# Mutating a nanobody against casein kinase II subunit beta

The target was casein kinase II subunit beta from Parabasalia, possibly a single domain of the protein. Its site combined strand residues with neighboring loops and offered both hydrophobic and charged side chains. All structures and binding effects described here were computed, not measured in a laboratory.

Target sequence: MTQTWVQWFLSTPRGKYFAQIDDEYLHSIYNYYGLRQKVPNFKYALDLIQGPYIPPENRPPLWPEDIDDYGLCLYGLLHARYLLTAEGQKRMFEKFRNKEFPHCPRVFCDGITGLPYGTSDDIGQSDIKIFCPNCNDIYSSKDESYSMMDGAFFGPNWVHLFLQKYPDIIPKDYPKKYIPRIFGMKIAPA

Starting nanobody: QVQLQESGGGLVQAGGSLRLSCAASGRTFNIYAMGWFRQAPGKEREFVAAILWSSGITYDADSVKGRFAISRDNAKNTVYLQMNSLKPEDTAVYYCAAEDPIYDVDRGRRLIYWGQGTQVTVSS

Structure prediction before any mutation:
């Protein structure tokens, strides 16, 4: 067994945009506080994500049939916490700099790389959205790595910390000044 | 889905006051903006006031500036419209609106959720 579950997951289309949670964080039980109540079959999910990848045909018979869903849920909820850490921020900065994320769909933002965003920390509220660091708007994506994944695996908070930590990623005059809208109406300066 | 419930409408004499309330429920804790619109018989729905949810910055239509004040209670997911110095031309159905944080590129705006409306009648 040469591949961890995490390495396997990140190699799949569904895991493409996730940060690799470092091993020390992944194996520290204190980082899972409150998640036992949120993730069905927590102990099986924990064993799955902390261990080697085991193909379905080789799995123990006592494992739940849907263990992959529980493992994804647990990894995702832990991932949202990890993104708030200094190391999580650094890994996301490297992905951003490498232009790995879907871009802002607005033409005047000239293809700036977006950030994966969840509108809520709660499971079942929405899929992953594109947060644009230039226009500060949030967009749906047709990318299956976003539309088929719960936004709670990223959450709303990490992008704000990220922009505070890396303020120079947004060119000061790039591309044109955004005119804010409320209820579709352009807002004039007060 | 976000659901909006208005209250506080009614009949009032010119110069009087009313306070409208609108509570949001459902998947609601990440609202971009809330506001009030109104529609008089035979007229198009018009903007009255709005508040950005996180910052609390407000915007008022010119026709109500100095007379109406929008406010919010984040803990209750509720927006209020204090209406003072009411005029007969303020008579309308008042609609609460909430703006989804997600921008819809095809529509060129965020999705808007509407309440059922509450009648305000200002008698002379």
């Amino acid at each position: 067994m040469t591949q961890t579950w995490v390495q396997w997951f990140l190699s799949t289309p569904r895991g493409k945009y996730f940060a690799q949670i470092d091993d020390e964080y992944l194996h520290s039980i204190y980082n899972y506080y409150g998640l036992r109540q949120k993730v069905p079959n927590f102990k099986y999910a924990l064993d799955l994500i902390q261990g080697p990848y085991i193909p379905p045909e080789n799995r123990p018979p006592l494992w739940p049939e849907d263990i992959d869903d529980y493992g994804l849920c647990l990894y995702g909820l832990l991932h949202a916490r990890y993104l708030l850490t200094a190391e999580g921020q650094k890994r996301m900065f490297e992905k951003f700099r490498n232009k790995e994320f879907p871009h802002c769909p607005r033409v005047f933002c000239d293809g700036i790389t977006g950030l994966p965003y969840g509108t809520s920390d709660d499971i079942g509220q929405s899929d992953i959205k594109i947060f644009c660091p230039n226009c500060n708007d949030i967009y749906s994506s047709k990318d299956e790595s976003y539309s088929m994944m719960d936004g709670a695996f990223f959450g709303p908070n990490w992008v704000h910390l990220f922009l505070q930590k890396y303020p120079d990623i947004i060119p000061k005059d790039y591309p044109k000044k955004y005119i804010p809208r409320i209820f579709g109406m352009k807002i004039a300066p007060a | 889905q976000v659901q909006l419930q208005e209250s506080g409408g009614g009949l009032v004499q010119a110069g009087g006051s009313l306070r409208l309330s609108c509570a949001a429920s459902g998947r609601t804790f990440n609202i971009y903006a809330m506001g009030w619109f109104r529609q008089a018989p035979g007229k198009e729905r018009e903007f009255v006031a709005a508040i950005l949810w996180s910052s609390g910055i407000t915007y008022d239509a010119d026709s109500v500036k100095g007379r109406f004040a929008i406010s919010r209670d984040n803990a209750k997911n509720t927006v209020y419209l204090q209406m003072n110095s009411l005029k007969p031309e303020d008579t309308a159905v008042y609609y609460c609106a909430a703006e989804d944080p997600i921008y819809d590129v095809d529509r060129g705006r965020r999705l808007i959720y509407w309440g059922q409306g509450t009648q305000v009648t200002v008698s002379s």

Numbering runs sequentially along each chain and follows no antibody scheme. At the start, the nanobody's CDR3 loop lay against target Asp137, Ile138 and Tyr139, while framework and CDR residues gathered around the target loop from Arg181 to Ile187. Each round mutated the current lead, the best nanobody so far, and was compared with it.

## Round 1

Leucine 52 in CDR2 was changed to valine, and tyrosine 103 in CDR3 to phenylalanine. Leu52 had rested on target Ile182. Tyr103 had lain against target Arg106, Asp137 and Tyr139, with a backbone hydrogen bond to Ile138.

The pair ranked better and became the current lead. Both new residues kept those contacts, and nanobody Thr28 now reached target Gln125. Neither the hydroxyl nor the longer leucine appeared necessary, but the gain could not be assigned to either mutation.

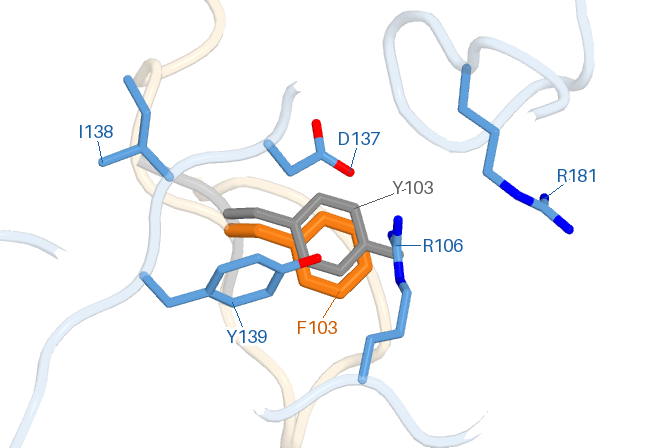
Tyrosine 103 to phenylalanine beside target Arg106, Asp137 and Tyr139, with the old side chain gray, the new one orange and target residues blue. Only one of the repeated predictions is pictured each time, with dashes for its possible hydrogen bonds; the text goes by what most predictions agree on, which may be fewer bonds.

## Round 2

Serine 54, a CDR2 residue with no consistent target contact, was mutated to arginine.

The ranking was essentially unchanged, and the lead stayed. Arg54 hydrogen-bonded to target His160, while nanobody Val52 left target Ile182. An exposed hydrogen bond competes with water and may have added little.

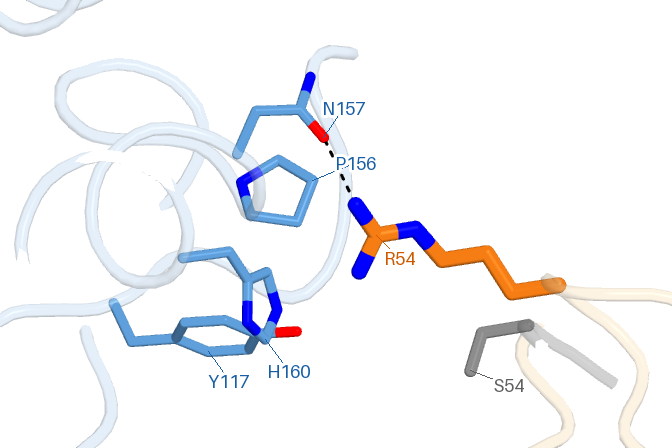
Serine 54 to arginine, with target Tyr117, Asn157 and His160.

## Round 3

In CDR3, proline 101 went to serine and phenylalanine 103 back to tyrosine. Pro101 had only grazed target Ile138, while Phe103 sat against target Arg106, Asp137 and Tyr139.

Predicted affinity fell, and the pair was dropped. Tyr103 added a hydrogen bond to target Arg106, Ser101 remained marginal, and nanobody Asn30 lost its bond to the backbone of target Thr119. Serine may have loosened the loop, though the hydroxyl could also have been responsible.

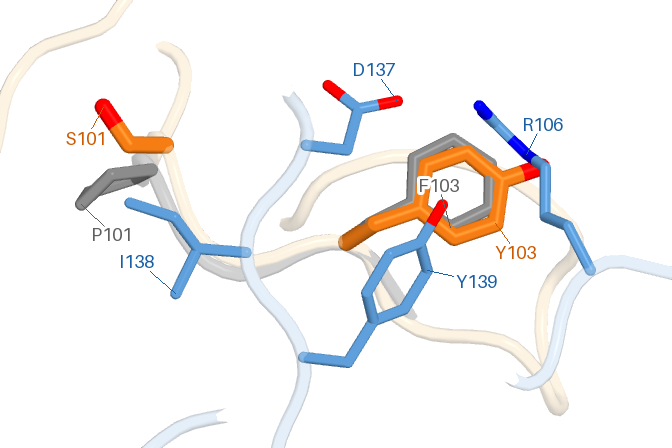
Phenylalanine 103 to tyrosine and proline 101 to serine, with target Arg106, Ile138 and Tyr139.

## Round 4

Isoleucine 102, which nestled against target Lys129, Ile138 and Tyr139 from CDR3, became methionine.

This variant ranked far worse and could not be placed reliably on the target. Since methionine is also hydrophobic, the compact, branched shape of isoleucine probably mattered here.

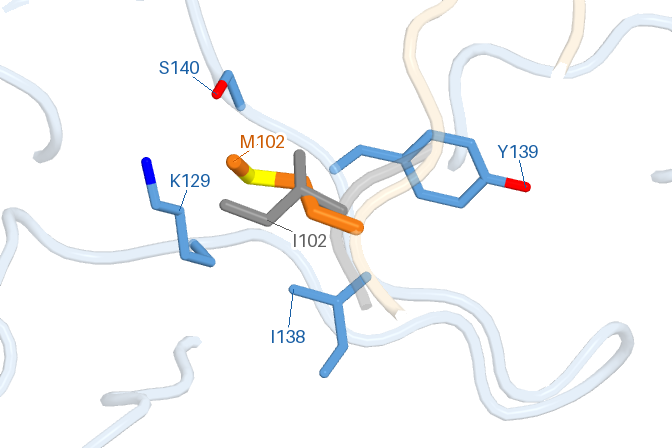
Isoleucine 102 to methionine, with target Lys129, Ile138 and Tyr139.

## Round 5

Threonine 28 in CDR1 was changed to tyrosine, and alanine 97 at the base of CDR3 to isoleucine. Thr28 had touched and hydrogen-bonded to target Gln125, and Ala97 had met target Phe183.

Together they were expected to hurt badly and were discarded. Tyr28 found no lasting partner, and Ile97 still met Phe183. Nanobody Phe37 gained target Met185, but nanobody Ile102 lost target Ile138. Crowding near Phe183 or the lost hydrogen bonds could have been the cause.

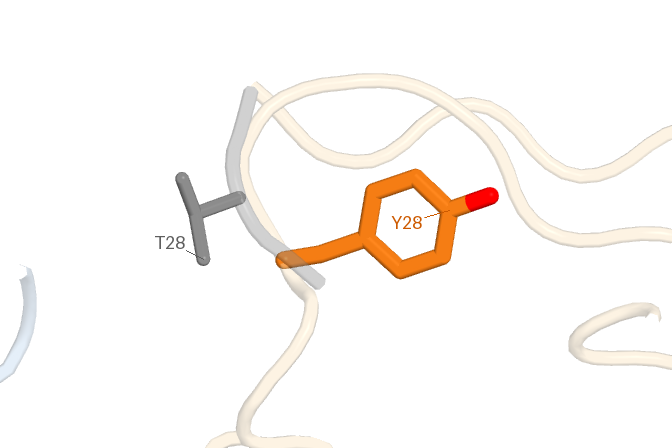
Threonine 28 to tyrosine, with the old nanobody laid onto the new pose and no target residue near enough to draw.

## Round 6

Glutamate 99 in CDR3 went to alanine, and phenylalanine 103 to aspartate. Glu99 had leaned on target Ile182 and Phe183 and hydrogen-bonded to the Phe183 backbone. Phe103 had covered target Arg106, Asp137 and Tyr139.

Predicted affinity fell steeply, and no dependable pose emerged. Alanine cannot make that side-chain hydrogen bond, and aspartate would replace a broad ring with a negative charge near target Asp137. Either might have sufficed.

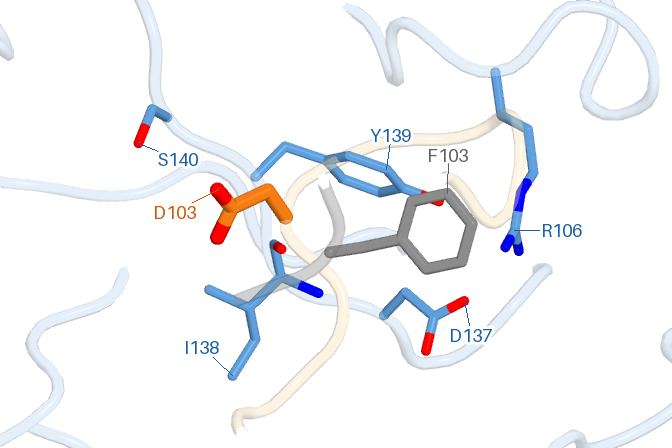
Phenylalanine 103 to aspartate, laid onto the earlier pose, with target Arg106, Asp137 and Tyr139.

## Round 7

Glutamate 99 was mutated to phenylalanine, and proline 101 to asparagine. The glutamate had bonded to the backbone of target Phe183, and the proline had skimmed target Ile138.

The design ranked far below the lead, with its position on the target unresolved. A phenyl ring cannot replace the carboxylate as a hydrogen-bond acceptor, a plausible cause, although Asn101 may have contributed.

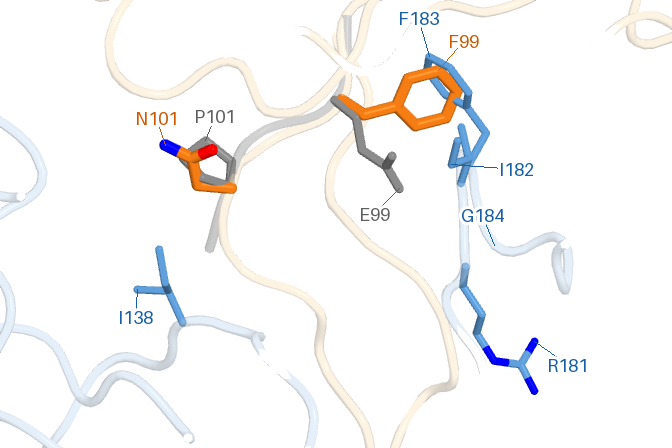
Glutamate 99 to phenylalanine and proline 101 to asparagine, laid onto the earlier pose, with target Ile138, Ile182 and Phe183.

## Round 8

Valine 105 in CDR3, which sat on target Pro105 and Tyr139, became threonine.

The mutation was expected to hurt and was not kept. Thr105 touched the same residues, while nanobody Val52 slipped off target Ile182. Threonine is shaped like valine but swaps a methyl for a hydroxyl, which probably suited these two largely nonpolar rings less well.

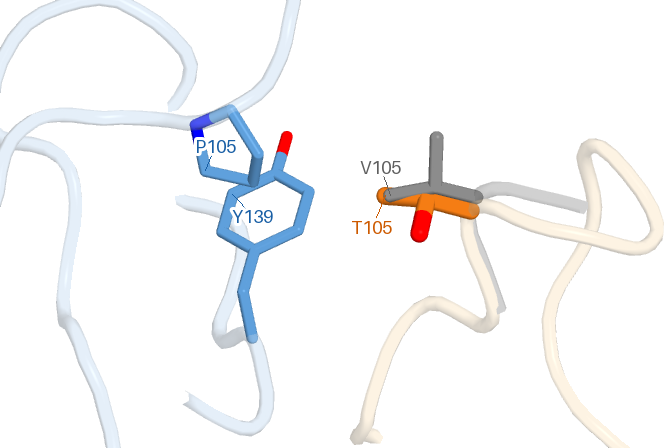
Valine 105 to threonine, with target Pro105 and Tyr139.

## Round 9

Alanine 98 was changed to valine, and glutamate 99 to methionine. From CDR3, Ala98 had brushed target Phe183, while Glu99 had contacted target Ile182 and bonded to the Phe183 backbone.

The result ranked much worse and gave no trustworthy complex. Methionine offers similar length without a carboxylate, again suggesting that the hydrogen bond mattered, though the bulkier Val98 was not tested alone.

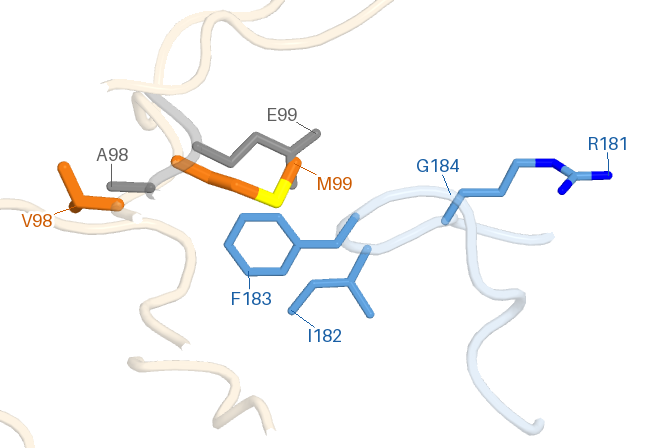
Glutamate 99 to methionine and alanine 98 to valine, with target Arg181, Ile182 and Phe183.

## Round 10

Tyrosine 59 in CDR2, whose ring lay across target Ile182 and Ile187, went to aspartate.

Predicted affinity dropped, so tyrosine stayed. Asp59 held no stable contact, although nanobody Tyr32 and Ala33 now pressed against target Ile182. A short, charged side chain was probably a poor cover for the two isoleucines.

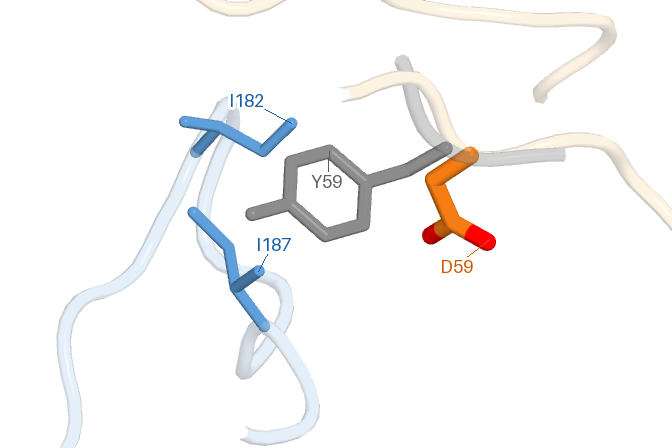
Tyrosine 59 to aspartate, with target Ile182 and Ile187.

## Round 11

Tyrosine 32 in CDR1 became phenylalanine, and phenylalanine 103 became tryptophan. Tyr32 had lightly touched target Arg181 and Ile182, and Phe103 had lain against target Arg106, Asp137 and Tyr139.

The pair ranked far worse and was set aside. Trp103 kept its backbone bond to target Ile138 but lost Asp137, Phe32 only skimmed Arg181, and nanobody Thr28 left target Gln125. The larger ring may have fitted poorly, though the missing Tyr32 hydroxyl could not be excluded.

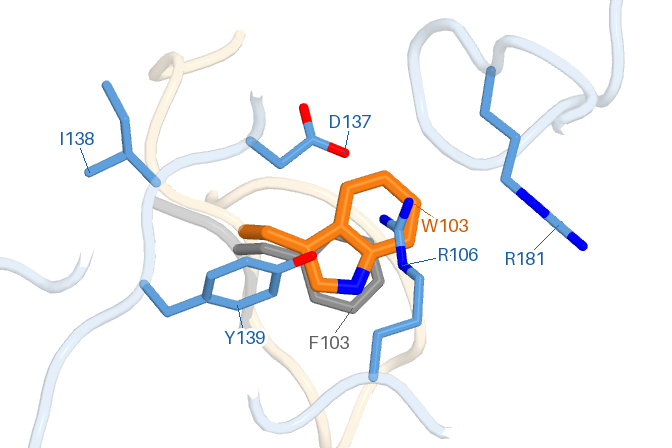
Phenylalanine 103 to tryptophan, with target Arg106, Asp137 and Tyr139.

## Round 12

Arginine 27 in CDR1, in glancing contact with target Gln125, was mutated to glutamate.

Predicted affinity held about level, and the lead was retained. Glu27 was just as peripheral, and nanobody Ala33 replaced Val52 against target Ile182. Charge apparently mattered little at this edge.

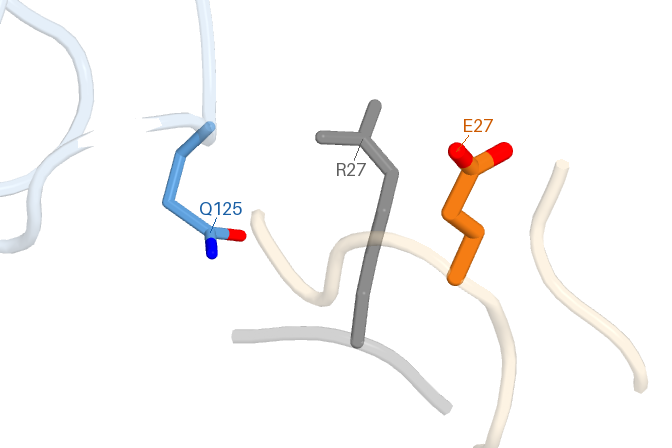
Arginine 27 to glutamate, with target Gln125.

## Round 13

Proline 101 went to asparagine, and phenylalanine 103 to threonine. The proline had sat at the fringe of target Ile138, and the phenylalanine against target Arg106, Asp137 and Tyr139.

A large fall in predicted affinity ruled the pair out. Thr103 kept target Tyr139 and made backbone bonds to Ile138 and Ser140, but lost Arg106 and Asp137. Asn101 stayed marginal. Nanobody Asp106 gained a salt bridge to target Lys142, while CDR1 lost contacts with target Thr119 and Gln125. The new polar contacts apparently could not offset the missing ring, the proline replacement or both.

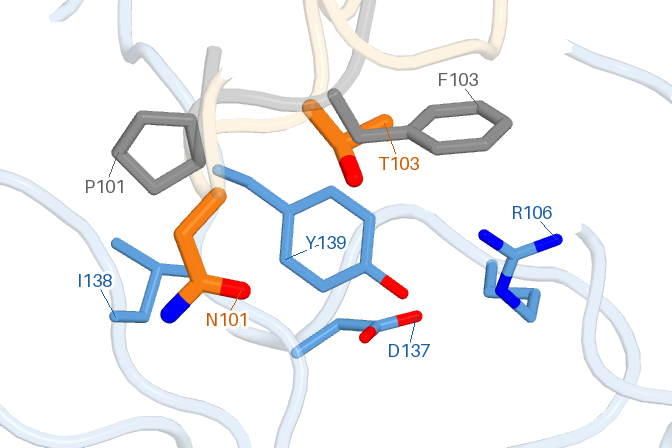
Phenylalanine 103 to threonine and proline 101 to asparagine, with target Arg106, Ile138 and Tyr139.

## Round 14

Phenylalanine 103 was changed to methionine, and arginine 110, also in CDR3, to phenylalanine. Both had met target Asp137, Arg110 through a salt bridge. Arg110 had also hydrogen-bonded to the backbone of target Arg181.

The mutations were expected to hurt severely, and the modelled binding mode was uncertain. Phe110 could supply neither polar interaction, and methionine lacks a flat ring, so both were plausible causes.

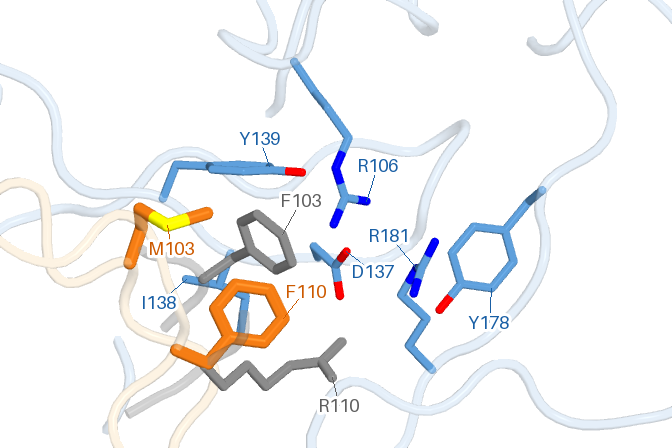
Phenylalanine 103 to methionine and arginine 110 to phenylalanine, laid onto the earlier pose, with target Asp137, Tyr139 and Arg181.

## Round 15

Tyrosine 32 became arginine, and phenylalanine 103 became proline. Tyr32 had grazed target Arg181 and Ile182, while Phe103 had paired its backbone with target Ile138.

The variant ranked far worse, without a credible placement. Proline lacks both an aromatic ring and a backbone amide hydrogen, so it may have disrupted that pairing. Arg32 might also have been repelled by target Arg181.

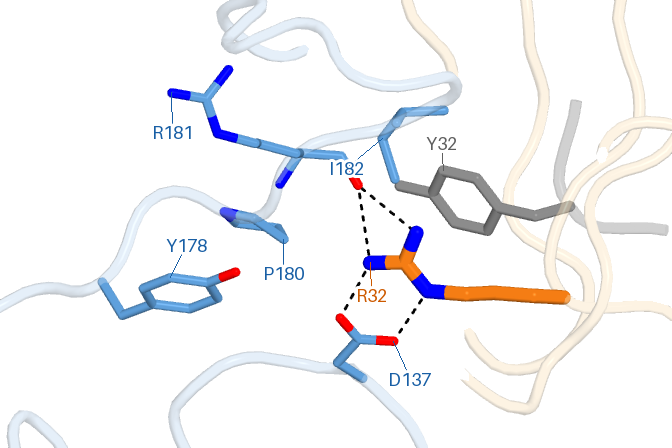
Tyrosine 32 to arginine, with target Asp137, Arg181 and Ile182.

## Round 16

Proline 101, still only brushing target Ile138, was mutated to leucine.

Predicted affinity rose, and this design became the current lead. Leu101 packed against Ile138, probably covering hydrophobic surface that proline, serine and asparagine had hardly reached. Elsewhere, nanobody Asn30 traded its bond to the backbone of target Thr119 for one to the side chain, Ala33 replaced Val52 on target Ile182, and Thr28 left target Gln125.

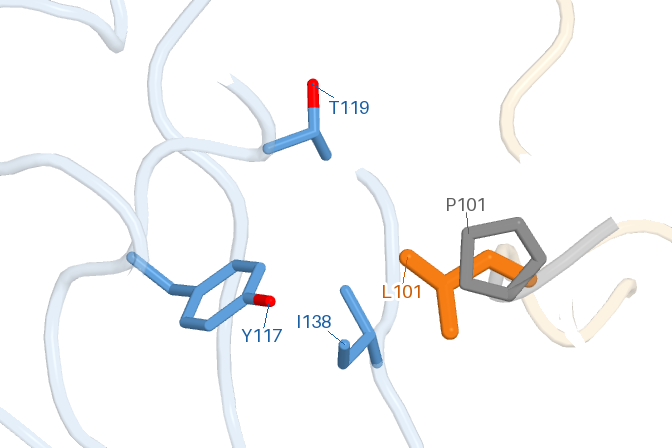
Proline 101 to leucine, with target Tyr117, Thr119 and Ile138.

## Round 17

Alanine 97 went to lysine, and alanine 98 to glycine. Ala97 had rested against target Phe183, which Ala98 only just reached.

The pair ranked far below the new lead. Both positions kept those contacts, and nanobody Val52 regained target Ile182. However, nanobody Ala33 and Glu99 lost Ile182, and Arg110 lost its bond to the target Arg181 backbone. A long, charged residue may have disturbed the hydrophobic pocket around Phe183, or glycine may have loosened the base of CDR3.

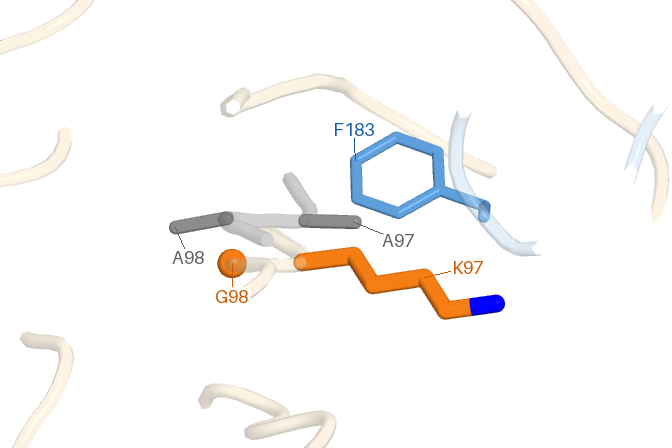
Alanine 97 to lysine and alanine 98 to glycine, with target Phe183.

## Round 18

Methionine 34 in CDR1 was changed to glutamate, and isoleucine 112 in CDR3 to leucine. Met34 had scarcely touched target Phe183, whereas Ile112 had packed against it.

Predicted affinity fell sharply, and the lead stood. Both contacts persisted, and nanobody Phe29 gained target Thr119, but nanobody Ala33 lost Phe183 and Arg110 lost its bond to target Arg181. This methionine usually points into a nanobody's core, where a charge could have distorted the fold, though Leu112 may have shared the blame.

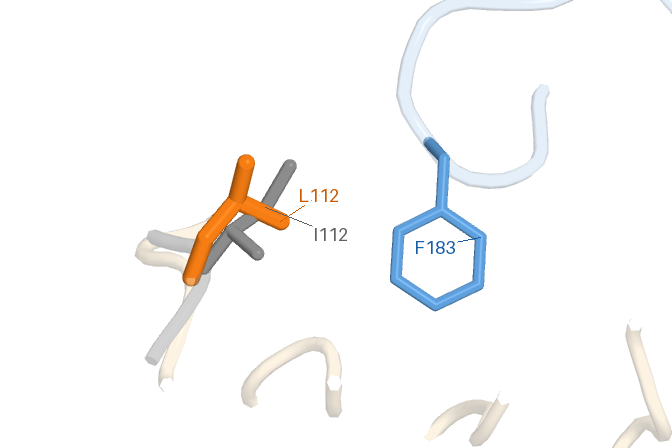
Isoleucine 112 to leucine, with target Phe183.

## The final design

The best design came from round 16 and carried leucine 52 to valine, tyrosine 103 to phenylalanine and proline 101 to leucine. It ranked far better than the start, and its interface was predicted with moderate confidence.

Final nanobody: QVQLQESGGGLVQAGGSLRLSCAASGRTFNIYAMGWFRQAPGKEREFVAAIVWSSGITYDADSVKGRFAISRDNAKNTVYLQMNSLKPEDTAVYYCAAEDLIFDVDRGRRLIYWGQGTQVTVSS

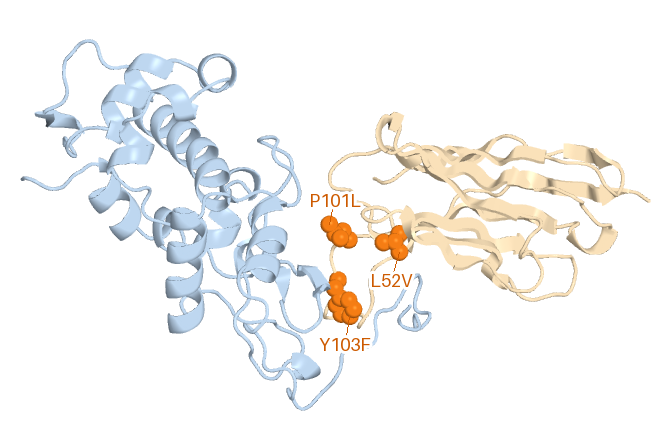
The final complex, with the target pale blue, the nanobody pale orange and the side chains that differ from the start as orange spheres.

## What this target wants

The predictions favored a snug, mostly hydrophobic pocket for target Phe183, built from nanobody Ala33, Phe37, Ala50, Ala97 and Ile112. Beside it, the ring of nanobody Tyr59 covered target Ile182 and Ile187, and nanobody Phe47 met target Met185.

Along target Ile138 and Tyr139, they favored nonpolar CDR3 side chains of particular shapes: leucine at 101, isoleucine at 102 and valine at 105, each supported by a single mutation. Phenylalanine at 103, with its backbone paired to target Ile138, was favored on evidence from combined mutations only.

The predictions also favored keeping two polar anchors, nanobody Glu99 on the target Phe183 backbone and nanobody Arg110 on target Asp137 and the Arg181 backbone, although neither was mutated alone. They argued against polar replacements on the hydrophobic patches and, less directly, against bulk at nanobody position 97 or charge at 34. Added charge at position 54 and reversed charge at 27 offered no predicted benefit.